The target is a DUF2087 domain-containing protein from Sphingomonadaceae, and the sequence used here may be a single domain of it.

Target sequence: MYADELQQELLALDTVLQDREVNRNERATILIAECLGSGPMPGPEIIDRLHQLGFNRRHVGIRLERDRGGPWRRTDDGHYQLNP

The site is mostly helical, with a hydrophobic patch, several glutamates and a stretch near the C-terminus. The binder is an antibody Fv.

Starting binder: VH: EVQLVESGGGLVQPGGSLRLSCAASGLELYKHPMSWVRQAPGKGLEWVSVFITLSFTLNADSVKGRFTISRDNSKNTLYLQMNSLRAEDTAVYYCARQTRSQILDVWGQGTTVTVSS VL: DIQMTQSPSSLSASVGDRVTITCRASQSIGIYLNWYQQKPGKAPKLLIYAASNLQSGVPSRFSGSGSGTDFTLTISSLQPEDFAIYYCQESEDNSFQLTFGPGTKVDIK

In silico complex, binder last:
Amino acid sequence: MYADELQQELLALDTVLQDREVNRNERATILIAECLGSGPMPGPEIIDRLHQLGFNRRHVGIRLERDRGGPWRRTDDGHYQLNP
Amino acid sequence: EVQLVESGGGLVQPGGSLRLSCAASGLELYKHPMSWVRQAPGKGLEWVSVFITLSFTLNADSVKGRFTISRDNSKNTLYLQMNSLRAEDTAVYYCARQTRSQILDVWGQGTTVTVSS
Amino acid sequence: DIQMTQSPSSLSASVGDRVTITCRASQSIGIYLNWYQQKPGKAPKLLIYAASNLQSGVPSRFSGSGSGTDFTLTISSLQPEDFAIYYCQESEDNSFQLTFGPGTKVDIK
């Protein structure tokens, strides 16, 4: 269970996204990018962090792969990293 | 070394439009939230808009529906499109890097917008 | 919305004086308060973050304190280059929106 500063920021951001009625797929993409803002992160950690916010684990996994090559990439060690 | 340079200010009539630019060097804009902050002549600082990540942005109520913040990662440049300008939008406009802890730790020099008949 | 006030709105002091500026938030913001210095014709510059942390490159004569609703910026021995306007800004992490205090002008007597 994550309770660190990043998790608090993710919760705050998702609260704003829900208030702005951002659709669930777009919310997931934005929150994944926020996880990656301070550096590379393993896929399982990203999935766990978003699941803690109420996202389905499979849905997060699908978003990670569907958006690969767009806002982020996967490195050899299984981490994800933002693209420029 | 780390610099933000605003441009695009000028004199414009009420109802007009301007686009401000903020070119960054020494930092990669896509990694950070970025804000526009303005200062009317003789007045204090007023937050205007933030680009948080990807395409998610927030605007102050005073500019909502009139101003649009955007970013071009290939040019490492932040923009503020200002439409339906009013006299009260007259100010120096600064761009600033916003940390995850909501601190503005890098500021540009500002660009002046004057809205007058 | 969080509203920020500062006192005094302006002050005059001599070089070498101890200067104290206060900032008050309309509700508790913990330690999430930043201070900026703005010299005439220049952009603001970060001085202090999270109430009491001195930004790199800022002289040690500057210090900050406080928590909750009441915060203080202190200049222990005013220098000629400290002639400026000082702004507080809340940095509570729930909204991504920023609120500045109205500023305190420090003039040389």

Nothing here comes from an assay: all structures and all effects on binding are a model's predictions. Binder residues carry H: for the heavy chain or L: for the light chain, and target residues have no prefix. Numbering runs sequentially along each chain and follows no antibody scheme.

At the start, H:Phe56 in CDR-H2 lies against Leu13, Val16, Leu17 and Ile30, flanked by H:Leu54 and H:Leu58. In CDR-H3, H:Arg100 pairs with Glu9 and Glu34, and H:Ser101 hydrogen-bonds to Glu5. H:Tyr30 in CDR-H1 and the framework residue H:Asn73 meet the C-terminal stretch, while L:Phe96 in CDR-L3 covers Ala12 and Leu13. Each design is made from the current lead, meaning the best binder so far, and compared with it.

## Design 1

Are H:T57Y, H:R100Y and L:N94Y worth making together?

Result: Probably not; binding is predicted to fall sharply. In the current lead, H:Arg100 forms salt bridges with Glu9 and Glu34 and rests against Gly37. The other positions are peripheral: H:Thr57 grazes Arg20, and L:Asn94 grazes Ala12 and Val16. The variant cannot be placed reliably on the target, so its contacts are unknown. Replacing a positive charge between glutamates with neutral tyrosine is a plausible cause, but this design does not separate the swaps.

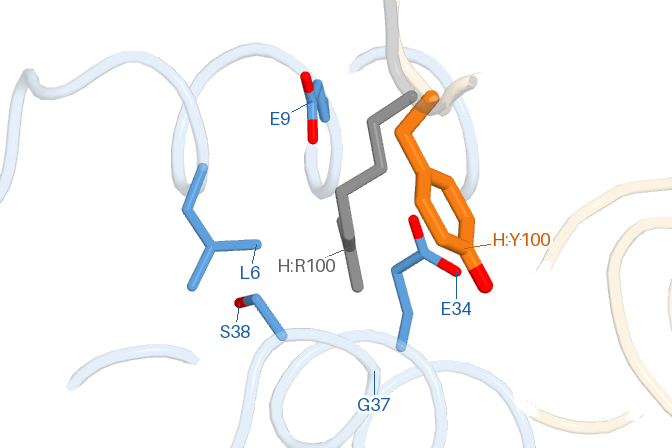
H:R100Y overlaid on the earlier pose, with the old side chain in gray, the new one in orange and target residues, including Glu9, Glu34 and Gly37, in blue. The close-ups each come from a single predicted structure, whose polar contacts are dashed; only those that persist from model to model count as bonds in the text.

## Design 2

Compare a variant carrying H:R100Q, L:S95L and L:F96K with the current lead: which is expected to bind more tightly?

Result: The current lead, by a wide predicted margin. Glutamine can hydrogen-bond but cannot reproduce the salt bridges of H:Arg100. Lysine puts a charge where L:Phe96 covers the nonpolar Ala12 and Leu13, and L:Ser95 only brushes Val16. The variant has no dependable modelled position. Either the lost charge or the lost ring could be responsible, and the new leucine cannot be excluded.

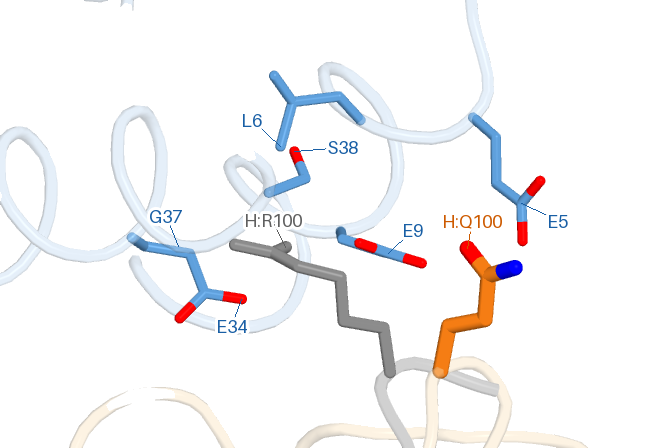
H:R100Q overlaid on the earlier pose, near Glu5, Glu9 and Glu34.

## Design 3

If H:E28P were made, would binding to the target suffer?

Result: Yes, binding is predicted to suffer badly. H:Glu28 in CDR-H1 has no lasting contact with the target, and the variant's placement is uncertain, so contacts do not explain the loss. Proline restricts the backbone and removes an amide hydrogen, which may distort the loop that presents H:Tyr30.

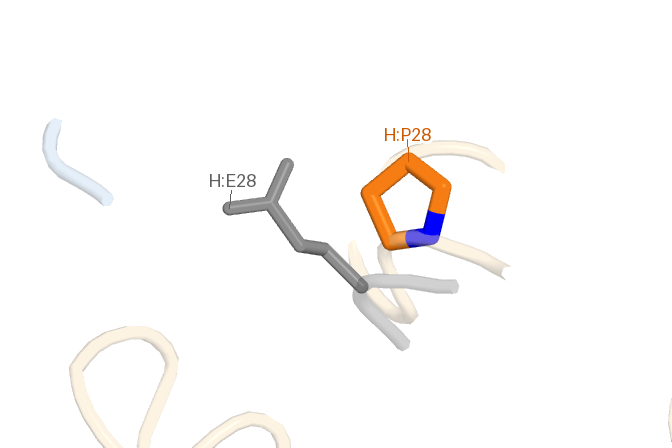
H:E28P, with no target residue near enough to draw.

## Design 4

For binding to the target, is H:L58M an upgrade or a downgrade?

Result: A large predicted downgrade. H:Leu58 sits against Val16, and with methionine there the model finds no convincing complex. Both side chains are hydrophobic, but leucine is branched and compact, whereas methionine is longer and more flexible. This spot may therefore depend on shape as well as on nonpolar character.

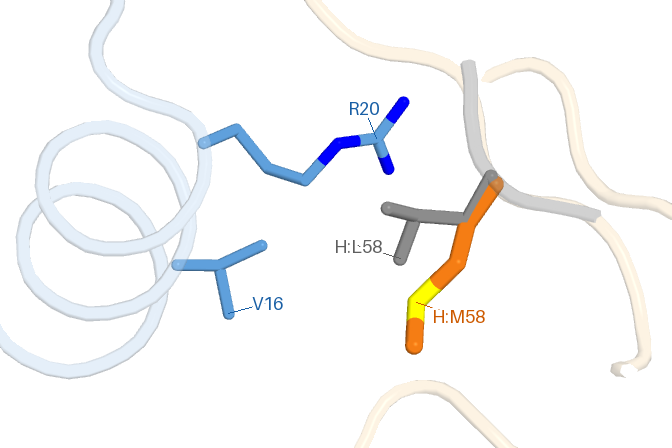
H:L58M overlaid on the earlier pose, beside Val16 and Arg20.

## Design 5

Does the combination of H:E28A, H:Y30H and H:S55D favour or disfavour binding?

Result: It strongly disfavours binding in the prediction. H:Tyr30 lies along Leu82, Asn83 and Pro84, while H:Ser55 just reaches Glu26 and H:Glu28 has no stable partner. Histidine offers a smaller, more polar ring and might cover the C-terminal stretch less well. With the swaps made together and no trustworthy structure of the complex, that remains a guess.

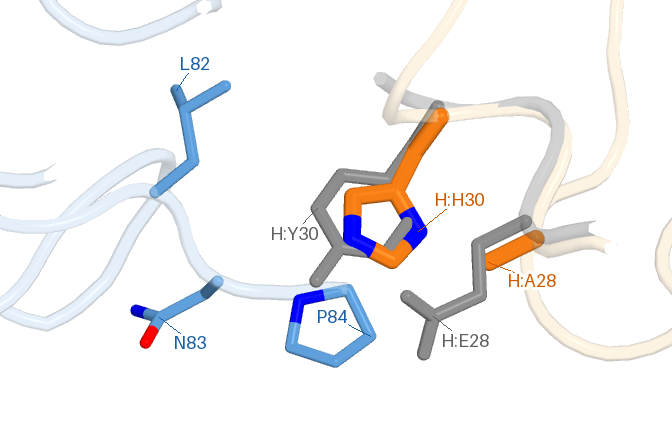
H:Y30H and H:E28A overlaid on the earlier pose, with Leu82, Asn83 and Pro84.

## Design 6

Do H:K31L, H:H32N and L:Y32K together strengthen binding to the target?

Result: Yes, predicted binding is much stronger. In CDR-H1, H:Lys31 only skims Gly37, whereas H:Leu31 settles against Leu82, a natural pairing of nonpolar side chains. Position 32 makes no steady target contact in either chain, before or after. Elsewhere, L:Phe96 gains contact with Val16, and H:Arg100 loses its packing against Glu34 but keeps that salt bridge.

The new leucine contact is the most visible explanation, although no swap is tested alone. All three are carried forward in the new lead.

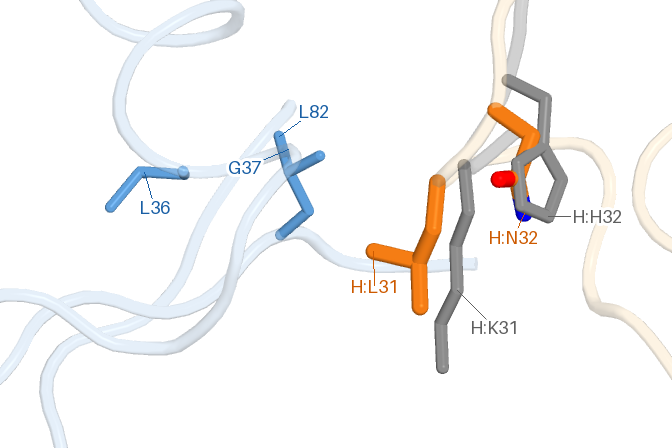
H:K31L and H:H32N, with Leu36, Gly37 and Leu82.

## Design 7

Is H:R100Y worth making on its own?

Result: Probably not; a steep drop in binding is predicted. In the current lead, H:Arg100 lies against Glu9 and Gly37, forms a salt bridge with Glu34 and hydrogen-bonds to the Gly37 backbone. With tyrosine, no reliable binding mode emerges. This isolates a swap from Design 1 and shows that it can do the damage alone. The acidic surroundings probably need arginine's charge and flexible reach, which a neutral ring cannot supply.

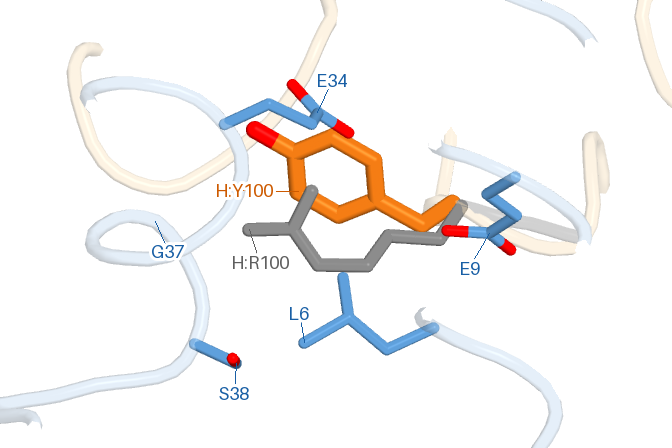
H:R100Y overlaid on the earlier pose, among Glu9, Glu34, Gly37 and Ser38.

## Design 8

Set the H:S55D variant beside the current lead: which is expected to hold the target more tightly?

Result: The H:S55D variant is predicted to bind better, and it becomes the current lead. Neither serine nor aspartate keeps a steady target contact at this CDR-H2 position, so the contacts leave the gain unexplained. The same swap is part of Design 5, on a different background. A losing combination can thus contain a swap that is useful in another setting.

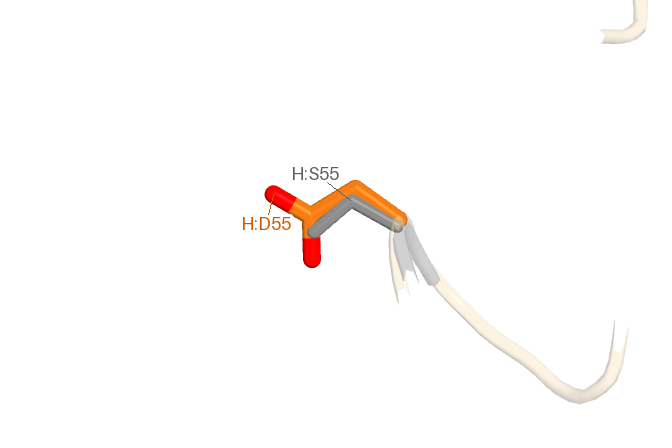
H:S55D, with no target residue within drawing distance.

## Design 9

Would binding suffer if H:F56K, H:L58W and L:N94Y were made?

Result: Yes, modelled binding suffers severely. H:Phe56 occupies the hydrophobic patch of Leu13, Val16, Leu17 and Ile30, with H:Leu58 against Val16 and L:Asn94 now against Ala12. The variant settles into no clear position. Burying lysine on that patch would be costly, and tryptophan and tyrosine may crowd their neighbours, but the share of each is unknown.

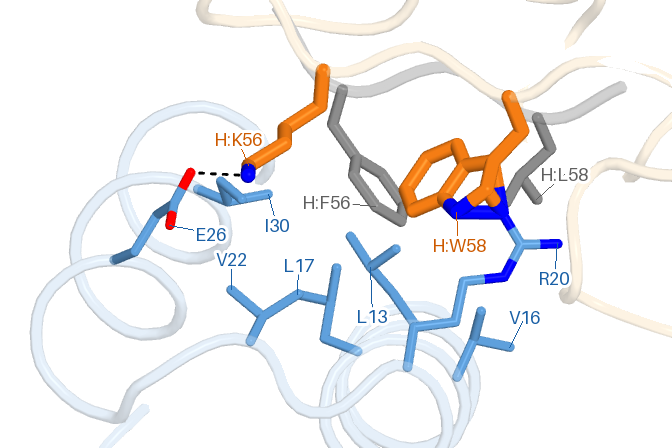
H:F56K and H:L58W, with target residues including Leu13, Val16, Leu17 and Ile30.

## Design 10

Is H:P33K an upgrade or a downgrade for binding?

Result: A predicted upgrade, and the swap is carried forward. H:Pro33 in CDR-H1 has no regular contact with the target, but H:Lys33 forms salt bridges with Glu9 and Glu34. H:Arg100 also gains packing against Glu5 and Leu6 and a hydrogen bond to Ser38, while L:Asn94 loses its packing against Ala12. The likely reason for the gain is that the glutamate cluster can accommodate another positive side chain, and lysine is long enough to reach it.

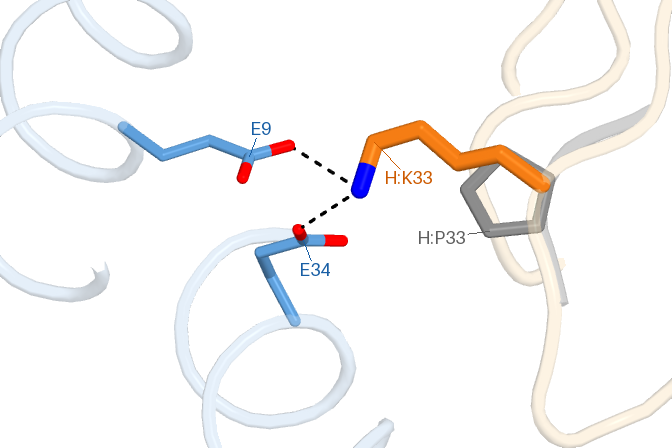
H:P33K, with Glu9 and Glu34.

## Design 11

Does L:D93N favour or disfavour binding to the target?

Result: It does neither; computed binding is about the same, and the current lead stays. L:Asp93 in CDR-L3 makes only glancing contact with Ala12, and asparagine does likewise. Removing a negative charge might seem useful against an acidic site, but this position appears too peripheral for it to matter.

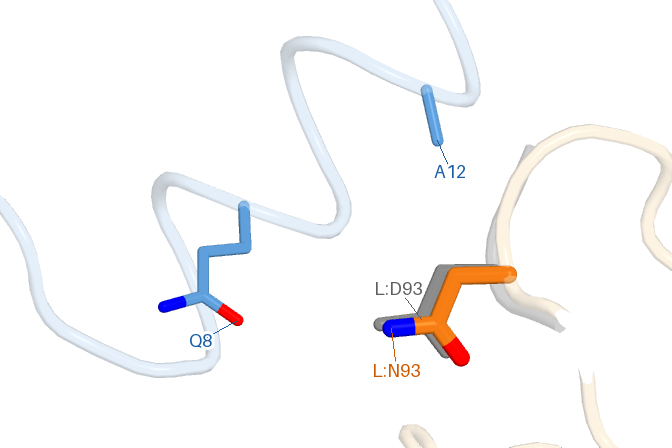
L:D93N, with Gln8 and Ala12.

## Design 12

Does making H:L54T, H:R100E and L:Q97M strengthen binding?

Result: No, predicted binding becomes far weaker. In the current lead, H:Arg100 bridges to Glu9 and Glu34, contacts Glu5 and Leu6, and hydrogen-bonds to Ser38. A glutamate there would probably be repelled. Threonine also offers less nonpolar surface than H:Leu54 presents to Thr29 and Ala33, while L:Gln97 has no consistent target contact. The variant's complex is too uncertain to read. Charge reversal fits the other losses involving H:Arg100, though it is not isolated here.

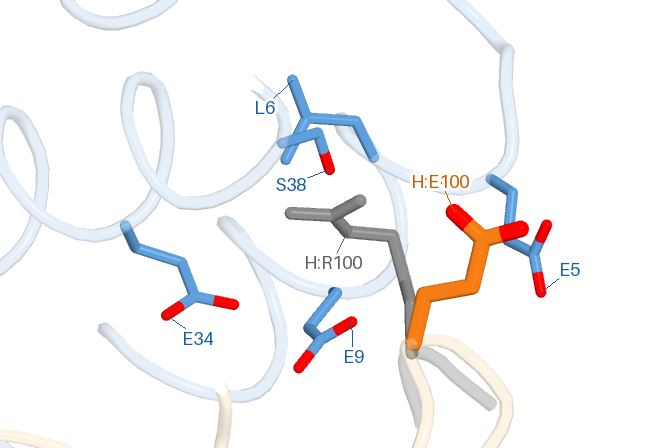
H:R100E overlaid on the earlier pose, near Glu5, Glu9, Glu34 and Ser38.

## Design 13

Is L:D93L a worthwhile swap?

Result: Not for binding; little change is expected, and the swap is left behind. The faint contact between L:Asp93 and Ala12 disappears, and leucine finds no steady partner. Together with L:D93N, this suggests that the position contributes little, whether its side chain is acidic, neutral and polar, or hydrophobic.

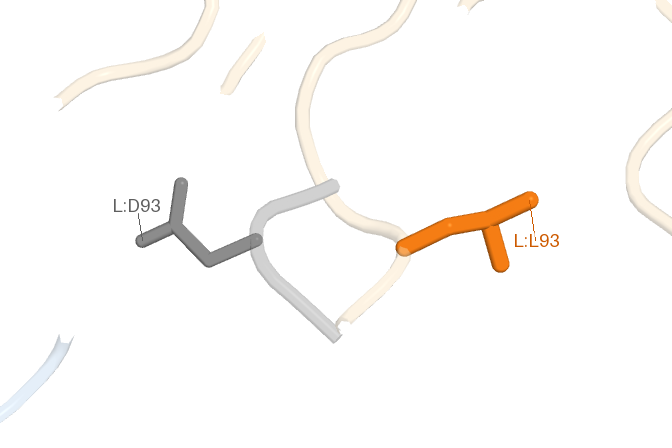
L:D93L, with the earlier binder overlaid on the new pose and no target residue close enough to show.

## Design 14

Which is expected to bind more tightly, the current lead or a variant with H:Y30M, H:I52T and H:L54N?

Result: The current lead; the variant is predicted to be far worse. H:Tyr30 covers Leu82, Asn83 and Pro84. In CDR-H2, H:Ile52 meets Leu13, and H:Leu54 meets Thr29 and Ala33. The swaps remove an aromatic ring and turn two hydrophobic side chains polar, and no credible bound arrangement remains. A combined loss of packing is plausible, with no single swap identifiable as the cause.

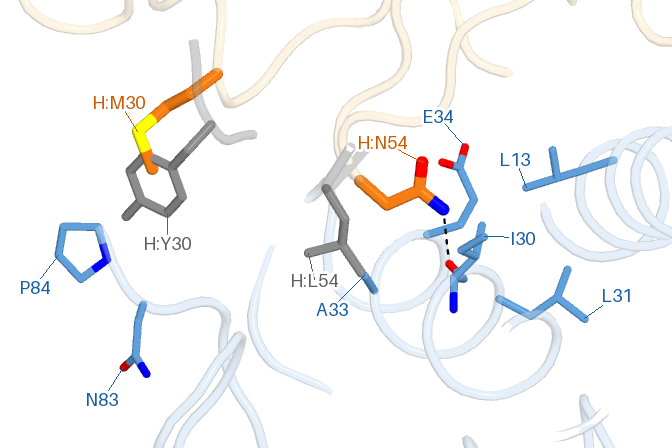
H:L54N and H:Y30M, with target residues including Ile30, Ala33, Asn83 and Pro84.

## Design 15

If H:S101H were made, would binding suffer?

Result: No, it is predicted to hold about steady, and the current lead is kept. Histidine preserves serine's hydrogen bond to Glu5, adds packing against that residue and makes a backbone hydrogen bond with Glu9. However, H:Arg100 loses its salt bridge to Glu9, and L:Asp93 comes close to the same negatively charged residue. The gains and losses may simply cancel.

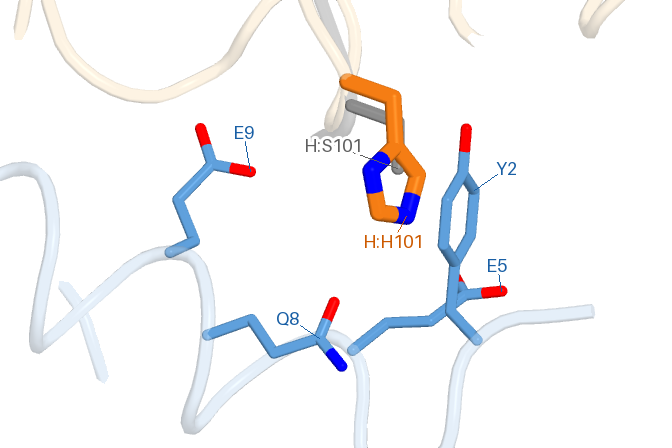
H:S101H, with Tyr2, Glu5, Gln8 and Glu9.

## The best design and what the target wants

Design 10 is the best overall, with predicted binding far better than the starting binder's and a confidently modelled interface. It carries H:K31L, H:H32N, H:P33K, H:S55D and L:Y32K.

Final binder: VH: EVQLVESGGGLVQPGGSLRLSCAASGLELYLNKMSWVRQAPGKGLEWVSVFITLDFTLNADSVKGRFTISRDNSKNTLYLQMNSLRAEDTAVYYCARQTRSQILDVWGQGTTVTVSS VL: DIQMTQSPSSLSASVGDRVTITCRASQSIGIKLNWYQQKPGKAPKLLIYAASNLQSGVPSRFSGSGSGTDFTLTISSLQPEDFAIYYCQESEDNSFQLTFGPGTKVDIK

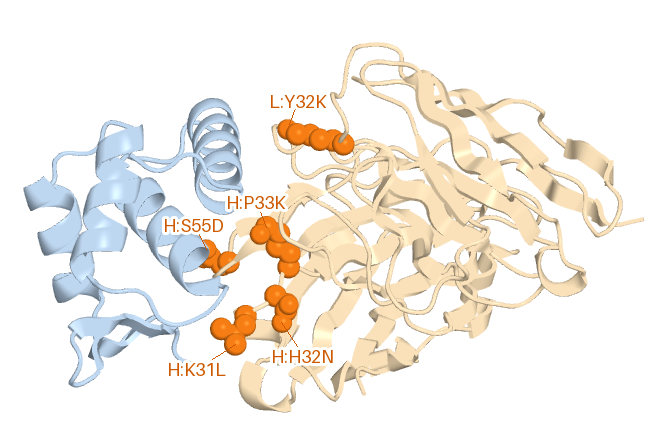
The whole final complex, with the target in pale blue, the binder in pale orange and the side chains that differ from the start as orange spheres.

The predictions favour long, positively charged side chains facing Glu9 and Glu34. H:Arg100 and H:Lys33 fill this role, and each is supported by a single-swap comparison. Beside them, a hydrogen bond to Glu5 can come from either H:Ser101 or histidine at the same position.

On the nonpolar helical surface, the predictions favour aromatic and branched hydrophobic residues. H:Phe56 covers Leu13, Val16, Leu17 and Ile30, surrounded by H:Ile52, H:Leu54, H:Leu58 and L:Phe96. At the C-terminal stretch, H:Tyr30 and H:Leu31 provide similar packing, with H:Asn73 against Pro84. Among these positions only H:Leu58 is varied alone, so the case for the others rests on modelled contacts and combined swaps.

The predictions argue against removing or reversing the charge of H:Arg100, replacing H:Glu28 with proline, or exchanging H:Leu58 even for methionine. Less directly, they discourage charged or polar replacements on the hydrophobic patch. L:Asp93 tolerates the swaps tried but gains nothing from them. H:Asp55 is favoured even though it ends up near the like-charged Glu26, a preference that the contacts do not explain.